# A nanobody against the Nocardiopsis DUF3168 domain-containing protein

The surface that this nanobody covered on the DUF3168 domain-containing protein from Nocardiopsis was largely helical. One helix presented small alanine side chains among charged residues, and beside it ran a short loop of leucine, proline and glutamate. All structures and binding outcomes described here were computed, not measured.

Target sequence: MTVLDPSCPNLLATVISWHTQELPEVRAVTKNPATGQFKQAMPLVRFRPSPGGTSTWAGDTTTLLDVDWYDTSDDVLWASVRATTTVLERLAARHHAGLLVDDCAVHMVPGAAPYEDESVVRAFGVFRVTTRS

Starting nanobody sequence: QVQLQESGGGLVQAGGSLRLSCAVSGISSSTYANYWYRQAPGKQRELVAIIFIQGIIFYADSAKGRFTISRDNTKNTVYLQMDNLKPEDTAVYYCNAGLRLDSYWGQGTQVTVSS

Backbone model:
Amino acid sequence: MTVLDPSCPNLLATVISWHTQELPEVRAVTKNPATGQFKQAMPLVRFRPSPGGTSTWAGDTTTLLDVDWYDTSDDVLWASVRATTTVLERLAARHHAGLLVDDCAVHMVPGAAPYEDESVVRAFGVFRVTTRS
Amino acid sequence: QVQLQESGGGLVQAGGSLRLSCAVSGISSSTYANYWYRQAPGKQRELVAIIFIQGIIFYADSAKGRFTISRDNTKNTVYLQMDNLKPEDTAVYYCNAGLRLDSYWGQGTQVTVSS
Repeated sequence: MTVLDPSCPNLLATVISWHTQELPEVRAVTKNPATGQFKQAMPLVRFRPSPGGTSTWAGDTTTLLDVDWYDTSDDVLWASVRATTTVLERLAARHHAGLLVDDCAVHMVPGAAPYEDESVVRAFGVFRVTTRS
Repeated sequence: QVQLQESGGGLVQAGGSLRLSCAVSGISSSTYANYWYRQAPGKQRELVAIIFIQGIIFYADSAKGRFTISRDNTKNTVYLQMDNLKPEDTAVYYCNAGLRLDSYWGQGTQVTVSS
């Protein structure tokens, strides 16, 4: 039975484990810290499954991951975006944390996104991840 | 006591090369991301390059293809090799070691590129 969960807990755990191993300078989470701790956790990247972004064919599961980056420095934000992209692309064709990742690639190129606190800069992008169970 | 000390700056003609060094003490260069910034007179400080803890490298657009960041963990030193220098590269160059909120700056080294 293929594990198909809207939150995709196996995939999120794998991506966070991989990202934390390869890029510890950018804190990887699935849920943003509380407001009083938010800036202290930066540079920050958040991974969430895109709503309705999972499909399965012949034992392969493709999941769209929403990726948000947060920082107080625009320069560091974009360095973090580039570094996360490199790290995620390196997960392709790799077995990590009990999951075989066939492919991991940009689906929607990261771009600047608005955020309510003017002292915070945000970027948003989408990655397509293909796994086998 | 954490200290970062830049060296290797100076005057060079356009098209020339310089190698900047950042000697790191009080922390290991391998446990922080290492940055090069520069600030030209009358301009805001800008990021030039980063080498992350695991060796991923980022270059700003102005540096790509001409500058190379590297790190020698046995000497606890970070380098910036600058080739094909242009007058626009004239600035004070700063190294930085950073991990989240921890941030340590050097005093800077002047690079002047004459036409």

Numbering is sequential along each chain and follows no antibody scheme. In the starting model, the binder's CDR2 lay across target residues Gln21 to Glu25 and the helix bearing Ala79, Arg82 and Ala83, with CDR1, CDR3 and the framework making contacts nearby. Each step placed an edit in the best design so far, called the current lead, and was compared with it.

## CDR3 and CDR2 along the loop and helix

Step 1 introduced p.Leu99Asn, and predicted affinity was essentially unaltered. In CDR3, Leu99 had rested against target Glu25, whereas asparagine found no lasting partner. The binder's Arg100 picked up a contact with Glu25, which may have offset the loss. The starting design remained the current lead.

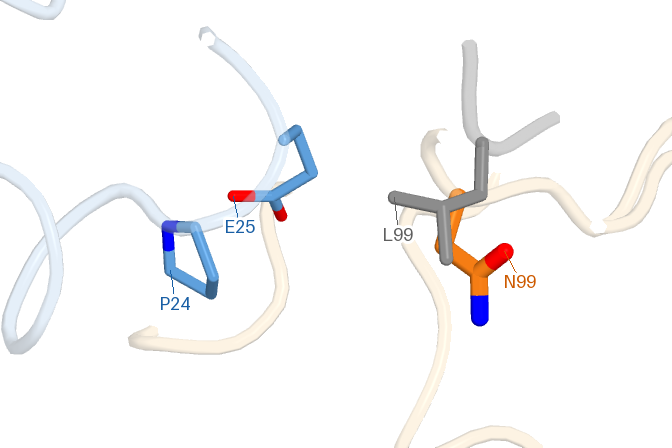
The p.Leu99Asn edit near target Pro24 and Glu25, with the old side chain in gray, the new one in orange and target residues in blue. Each close-up shows one of several predicted models, with close polar atoms joined by dashes; the text goes by what most predictions agree on, which may be fewer bonds.

In step 2, p.Phe58Tyr tightened the modelled grip on the target. Both rings at this CDR2 position lay against target Ala79 and Arg82, so the contacts alone did not explain the gain. A ring with a polar hydroxyl may have better suited the surroundings of the arginine. The edit was carried forward.

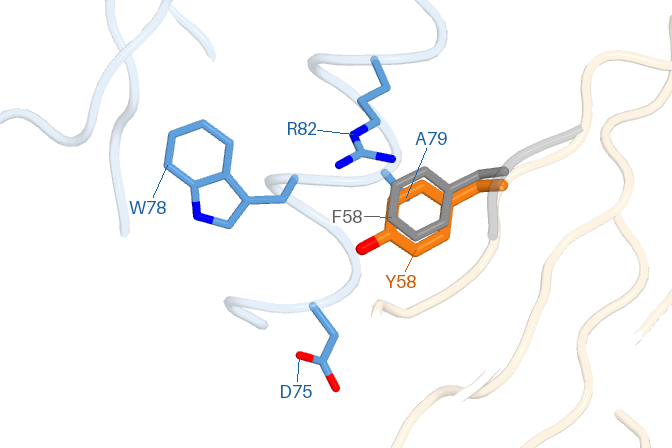
The p.Phe58Tyr edit beside target Asp75, Trp78, Ala79 and Arg82.

As a variant of the current lead, p.Phe52Thr in step 3 was predicted to be a far weaker binder. Phe52 in CDR2 had spanned Leu23 and Glu25 on the target loop and Ala79 and Ala83 on the helix. The variant could not be placed reliably, leaving its contacts unknown, but threonine was probably too small to bridge that distance. Phenylalanine stayed.

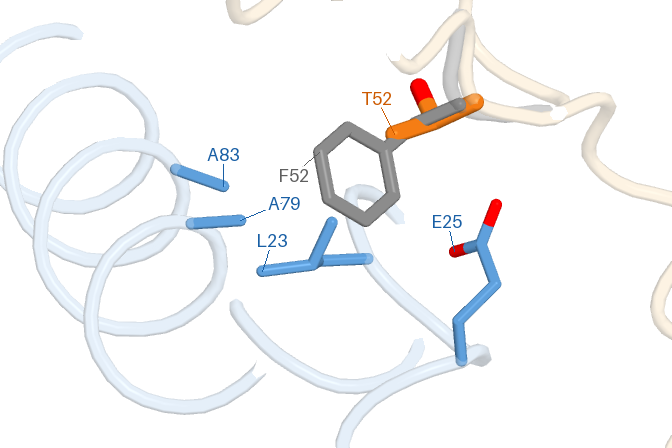
The p.Phe52Thr variant laid onto the earlier design's pose, with target Leu23, Glu25, Ala79 and Ala83.

Predicted affinity for p.Phe52Tyr, in step 4, improved. Tyrosine kept the contacts with target Leu23, Glu25 and Ala83, though not the one with Ala79. No hydrogen bond to the target appeared to account for the gain; the ring may have preserved the fit while offering a more polar tip. The current lead now carried p.Phe52Tyr/p.Phe58Tyr.

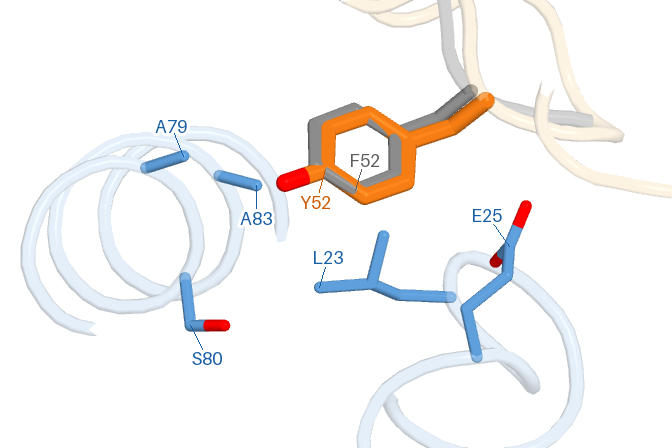
The p.Phe52Tyr edit among target Leu23, Glu25, Ala79, Ser80 and Ala83.

With p.Leu99Glu in step 5, the computed grip loosened. Like asparagine, glutamate gave up the leucine's contact with target Glu25 and made no stable replacement. Since asparagine had been tolerated, the likelier cause was the negative charge brought near an acidic target residue. The edit was dropped.

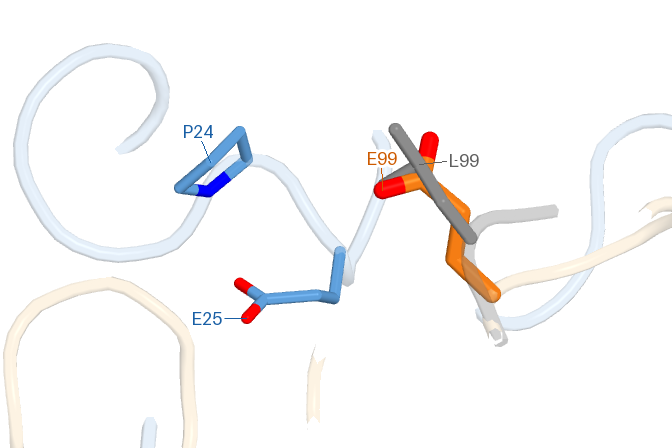
The p.Leu99Glu edit near target Pro24 and Glu25.

Step 6, p.Gly98Arg, gave a weaker predicted binder than the current lead. Neither residue at this CDR3 position engaged the target consistently, but the binder's Leu99 lost its contact with target Glu25, and its Leu101 came away from target Gln40. Binder Arg100 also ceased to sit near the like charge of target Arg27, evidently without making up the loss. Replacing the flexible glycine may have reshaped CDR3, and Gly98 was retained.

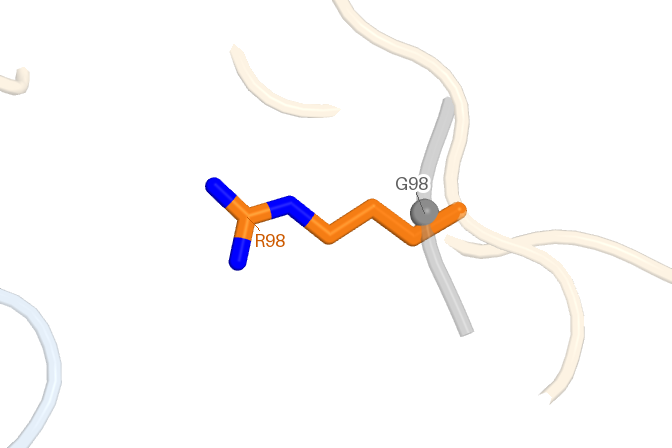
The p.Gly98Arg edit, with no target residue close enough to be drawn.

## The aromatic positions of CDR2

In step 7, p.Tyr58Asn compromised predicted affinity. Asparagine formed a hydrogen bond to target Arg82 in place of the ring's packing against Ala79 and Arg82, and binder Lys64 no longer lay close to that arginine's positive charge. The broad ring surface seemed to be worth more than the new bond and the eased repulsion together. Tyr58 stayed.

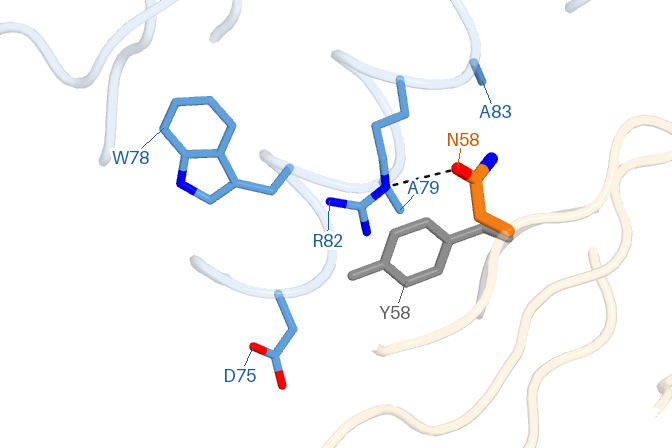
The p.Tyr58Asn edit beside target Asp75, Trp78, Ala79, Arg82 and Ala83.

The modelled grip of the p.Tyr52Arg variant, in step 8, loosened sharply. Tyrosine had fitted against target Leu23, Glu25 and Ala83, while the arginine variant had no dependable binding geometry. Although Glu25 offered an opposite charge, a flexible cation probably suited the leucine and alanine poorly. The edit was discarded.

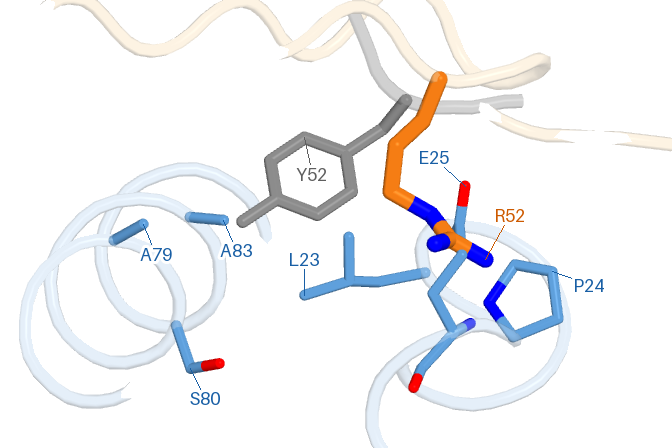
The p.Tyr52Arg variant overlaid on the earlier design's pose, with target Leu23, Pro24, Glu25, Ala79, Ser80 and Ala83.

## CDR3 beside target Gln40

In step 9, p.Leu101Thr was predicted to bind about as effectively as the current lead. The binder's leucine had leaned on target Gln40, which the shorter threonine only grazed. This suggested that the contact contributed little, and the current lead was unchanged.

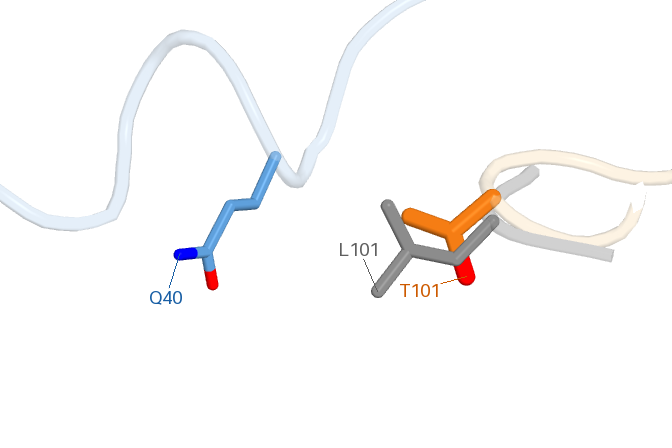
The p.Leu101Thr edit next to target Gln40.

Expected affinity for p.Leu101Gln, in step 10, was about the same. Glutamine maintained the contact with target Gln40 and added hydrogen bonds to the backbone of target Lys39 and Met42. Those bonds may only have repaid the cost of taking polar groups out of water. Leu101 was kept.

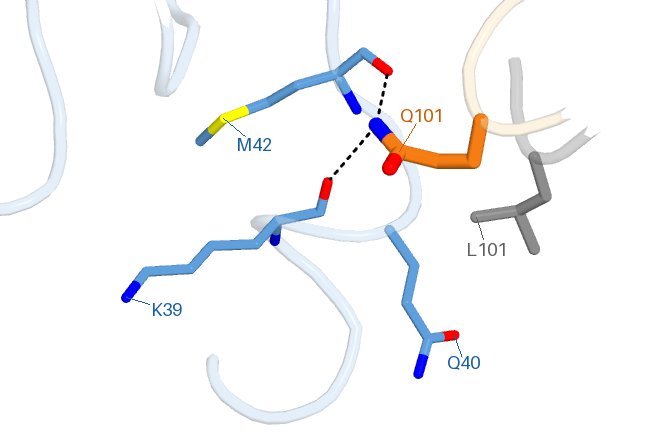
The p.Leu101Gln edit with target Lys39, Gln40 and Met42.

## CDR2 and CDR1 around target Glu25 and the helix

Step 11 introduced p.Ile53Gly, and the predicted grip loosened greatly. Ile53 in CDR2 had covered target Pro24 and Glu25 and made a backbone hydrogen bond to Glu25. Glycine preserved only the bond, and a new contact between binder Ile56 and target Thr86 did not compensate. Lost nonpolar packing, perhaps with added backbone flexibility, was the likely cause. Isoleucine stayed.

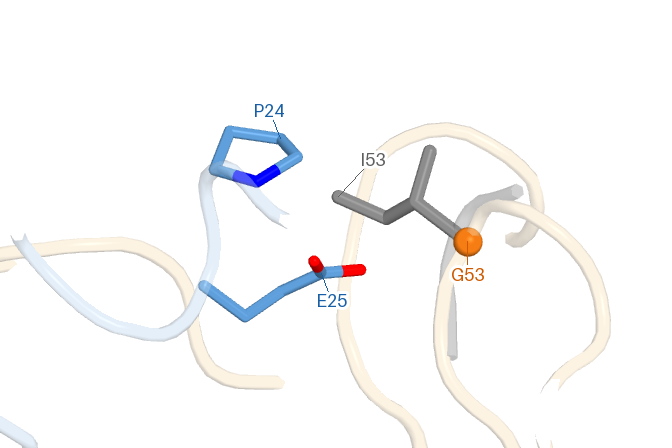
The p.Ile53Gly edit against target Pro24 and Glu25.

Relative to the current lead, p.Tyr58Asp in step 12 was a much weaker binder in the predictions. Aspartate still touched target Ala79 and Arg82 and formed a salt bridge with the latter. Elsewhere, binder Ile56 reached target Thr86, while framework Leu47 lost its backbone hydrogen bond to target Asp75. As with asparagine, a short polar partner for Arg82 appeared unable to replace an aromatic ring. The edit was not kept.

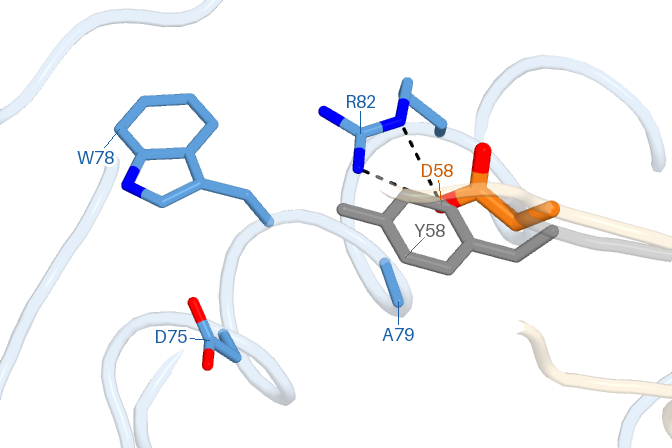
The p.Tyr58Asp edit beside target Asp75, Trp78, Ala79 and Arg82.

In step 13, p.Ala33Arg severely compromised computed affinity. Both residues at this CDR1 position touched target Glu25, but arginine formed no salt bridge with it, and the backbone hydrogen bond from binder Leu47 to target Asp75 disappeared. The bulky side chain may have shifted the way the nanobody sat. Ala33 was retained.

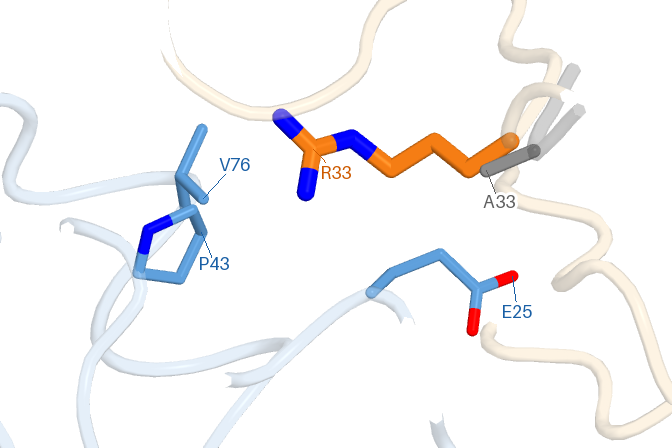
The p.Ala33Arg edit with target Glu25, Pro43 and Val76.

With p.Tyr52His in step 14, the modelled grip became far looser. No trustworthy placement emerged to compare with the tyrosine's contacts at target Leu23, Glu25 and Ala83. Histidine is aromatic but smaller and more polar, so the site seemed to need the larger, more hydrophobic ring shared by phenylalanine and tyrosine. Tyr52 stayed.

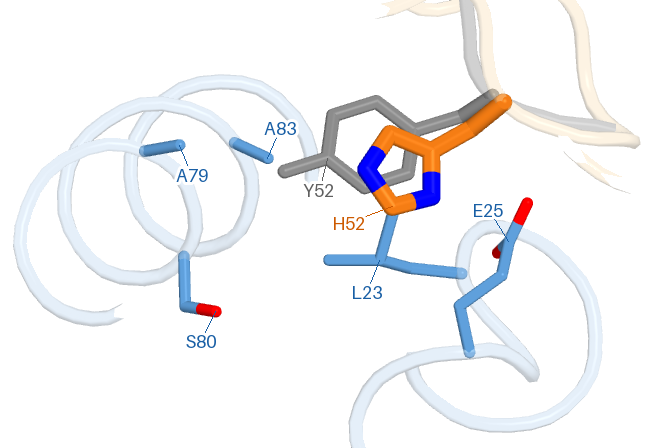
The p.Tyr52His variant laid onto the earlier design's pose, with target Leu23, Glu25, Ala79, Ser80 and Ala83.

Step 15, p.Ile50Gln, produced a far weaker predicted binder. Ile50 in CDR2 had only brushed target Ala79, and the variant's position on the target was uncertain, so direct contacts did not explain the size of the loss. The isoleucine may have supported neighbouring binder side chains. The edit was set aside.

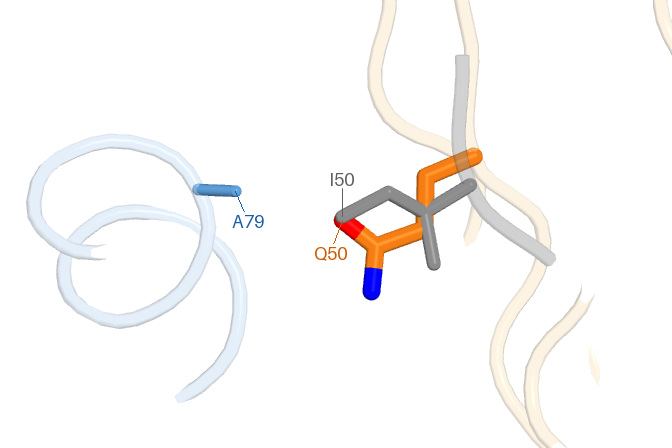
The p.Ile50Gln edit near target Ala79.

Predicted affinity for p.Ile56Asp, in step 16, fell steeply. Ile56 in CDR2 had rested on target Ala83, and the variant yielded no reliable model of the complex. Placing a carboxylate against the alanine's methyl group probably carried a heavy cost in lost hydration. Ile56 was kept.

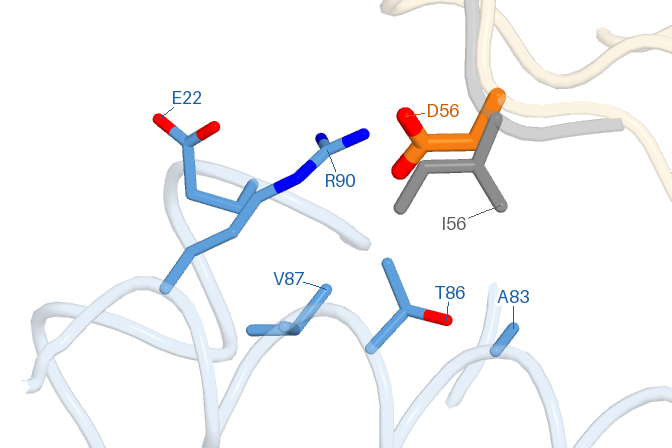
The p.Ile56Asp variant overlaid on the earlier design's pose, with target Glu22, Ala83, Thr86, Val87 and Arg90.

## The whole interface

The best design was p.Phe52Tyr/p.Phe58Tyr, predicted to bind far better than the starting nanobody. Its interface was modelled with confidence and included contacts absent at the start: a salt bridge from binder Asp61 to target Arg82, the backbone hydrogen bond from binder Leu47 to target Asp75, and binder Leu101 against target Gln40. None could be assigned to one edit alone.

Final nanobody sequence: QVQLQESGGGLVQAGGSLRLSCAVSGISSSTYANYWYRQAPGKQRELVAIIYIQGIIYYADSAKGRFTISRDNTKNTVYLQMDNLKPEDTAVYYCNAGLRLDSYWGQGTQVTVSS

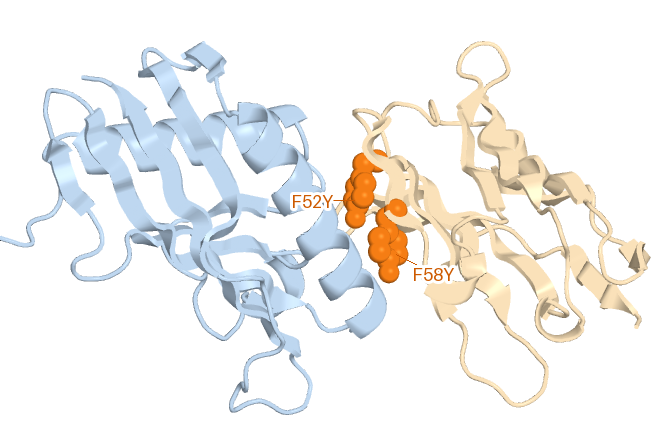
The whole final complex, with the target in pale blue, the binder in pale orange and its Tyr52 and Tyr58 side chains as orange spheres.

The predictions favored an interface carried by CDR2. Binder positions 52 and 58 called for six-membered aromatic rings, with tyrosine the best residue tried at each: one between the target's loop and helix, the other against its Ala79 and Arg82. Around them, the models preferred hydrophobic isoleucines at binder positions 50, 53 and 56, a small alanine at 33 and glycine at 98, although each was compared with only one alternative. Positions 99 and 101 in CDR3 accepted neutral polar residues without predicted benefit.

The predictions argued against removing either ring or substituting histidine at 52, trading the isoleucines for glycine or polar residues, placing arginine at 33, 52 or 98, and adding negative charge at 56, 58 or 99. On this surface they favored keeping aromatic and nonpolar packing intact over exchanging it for a hydrogen bond or salt bridge.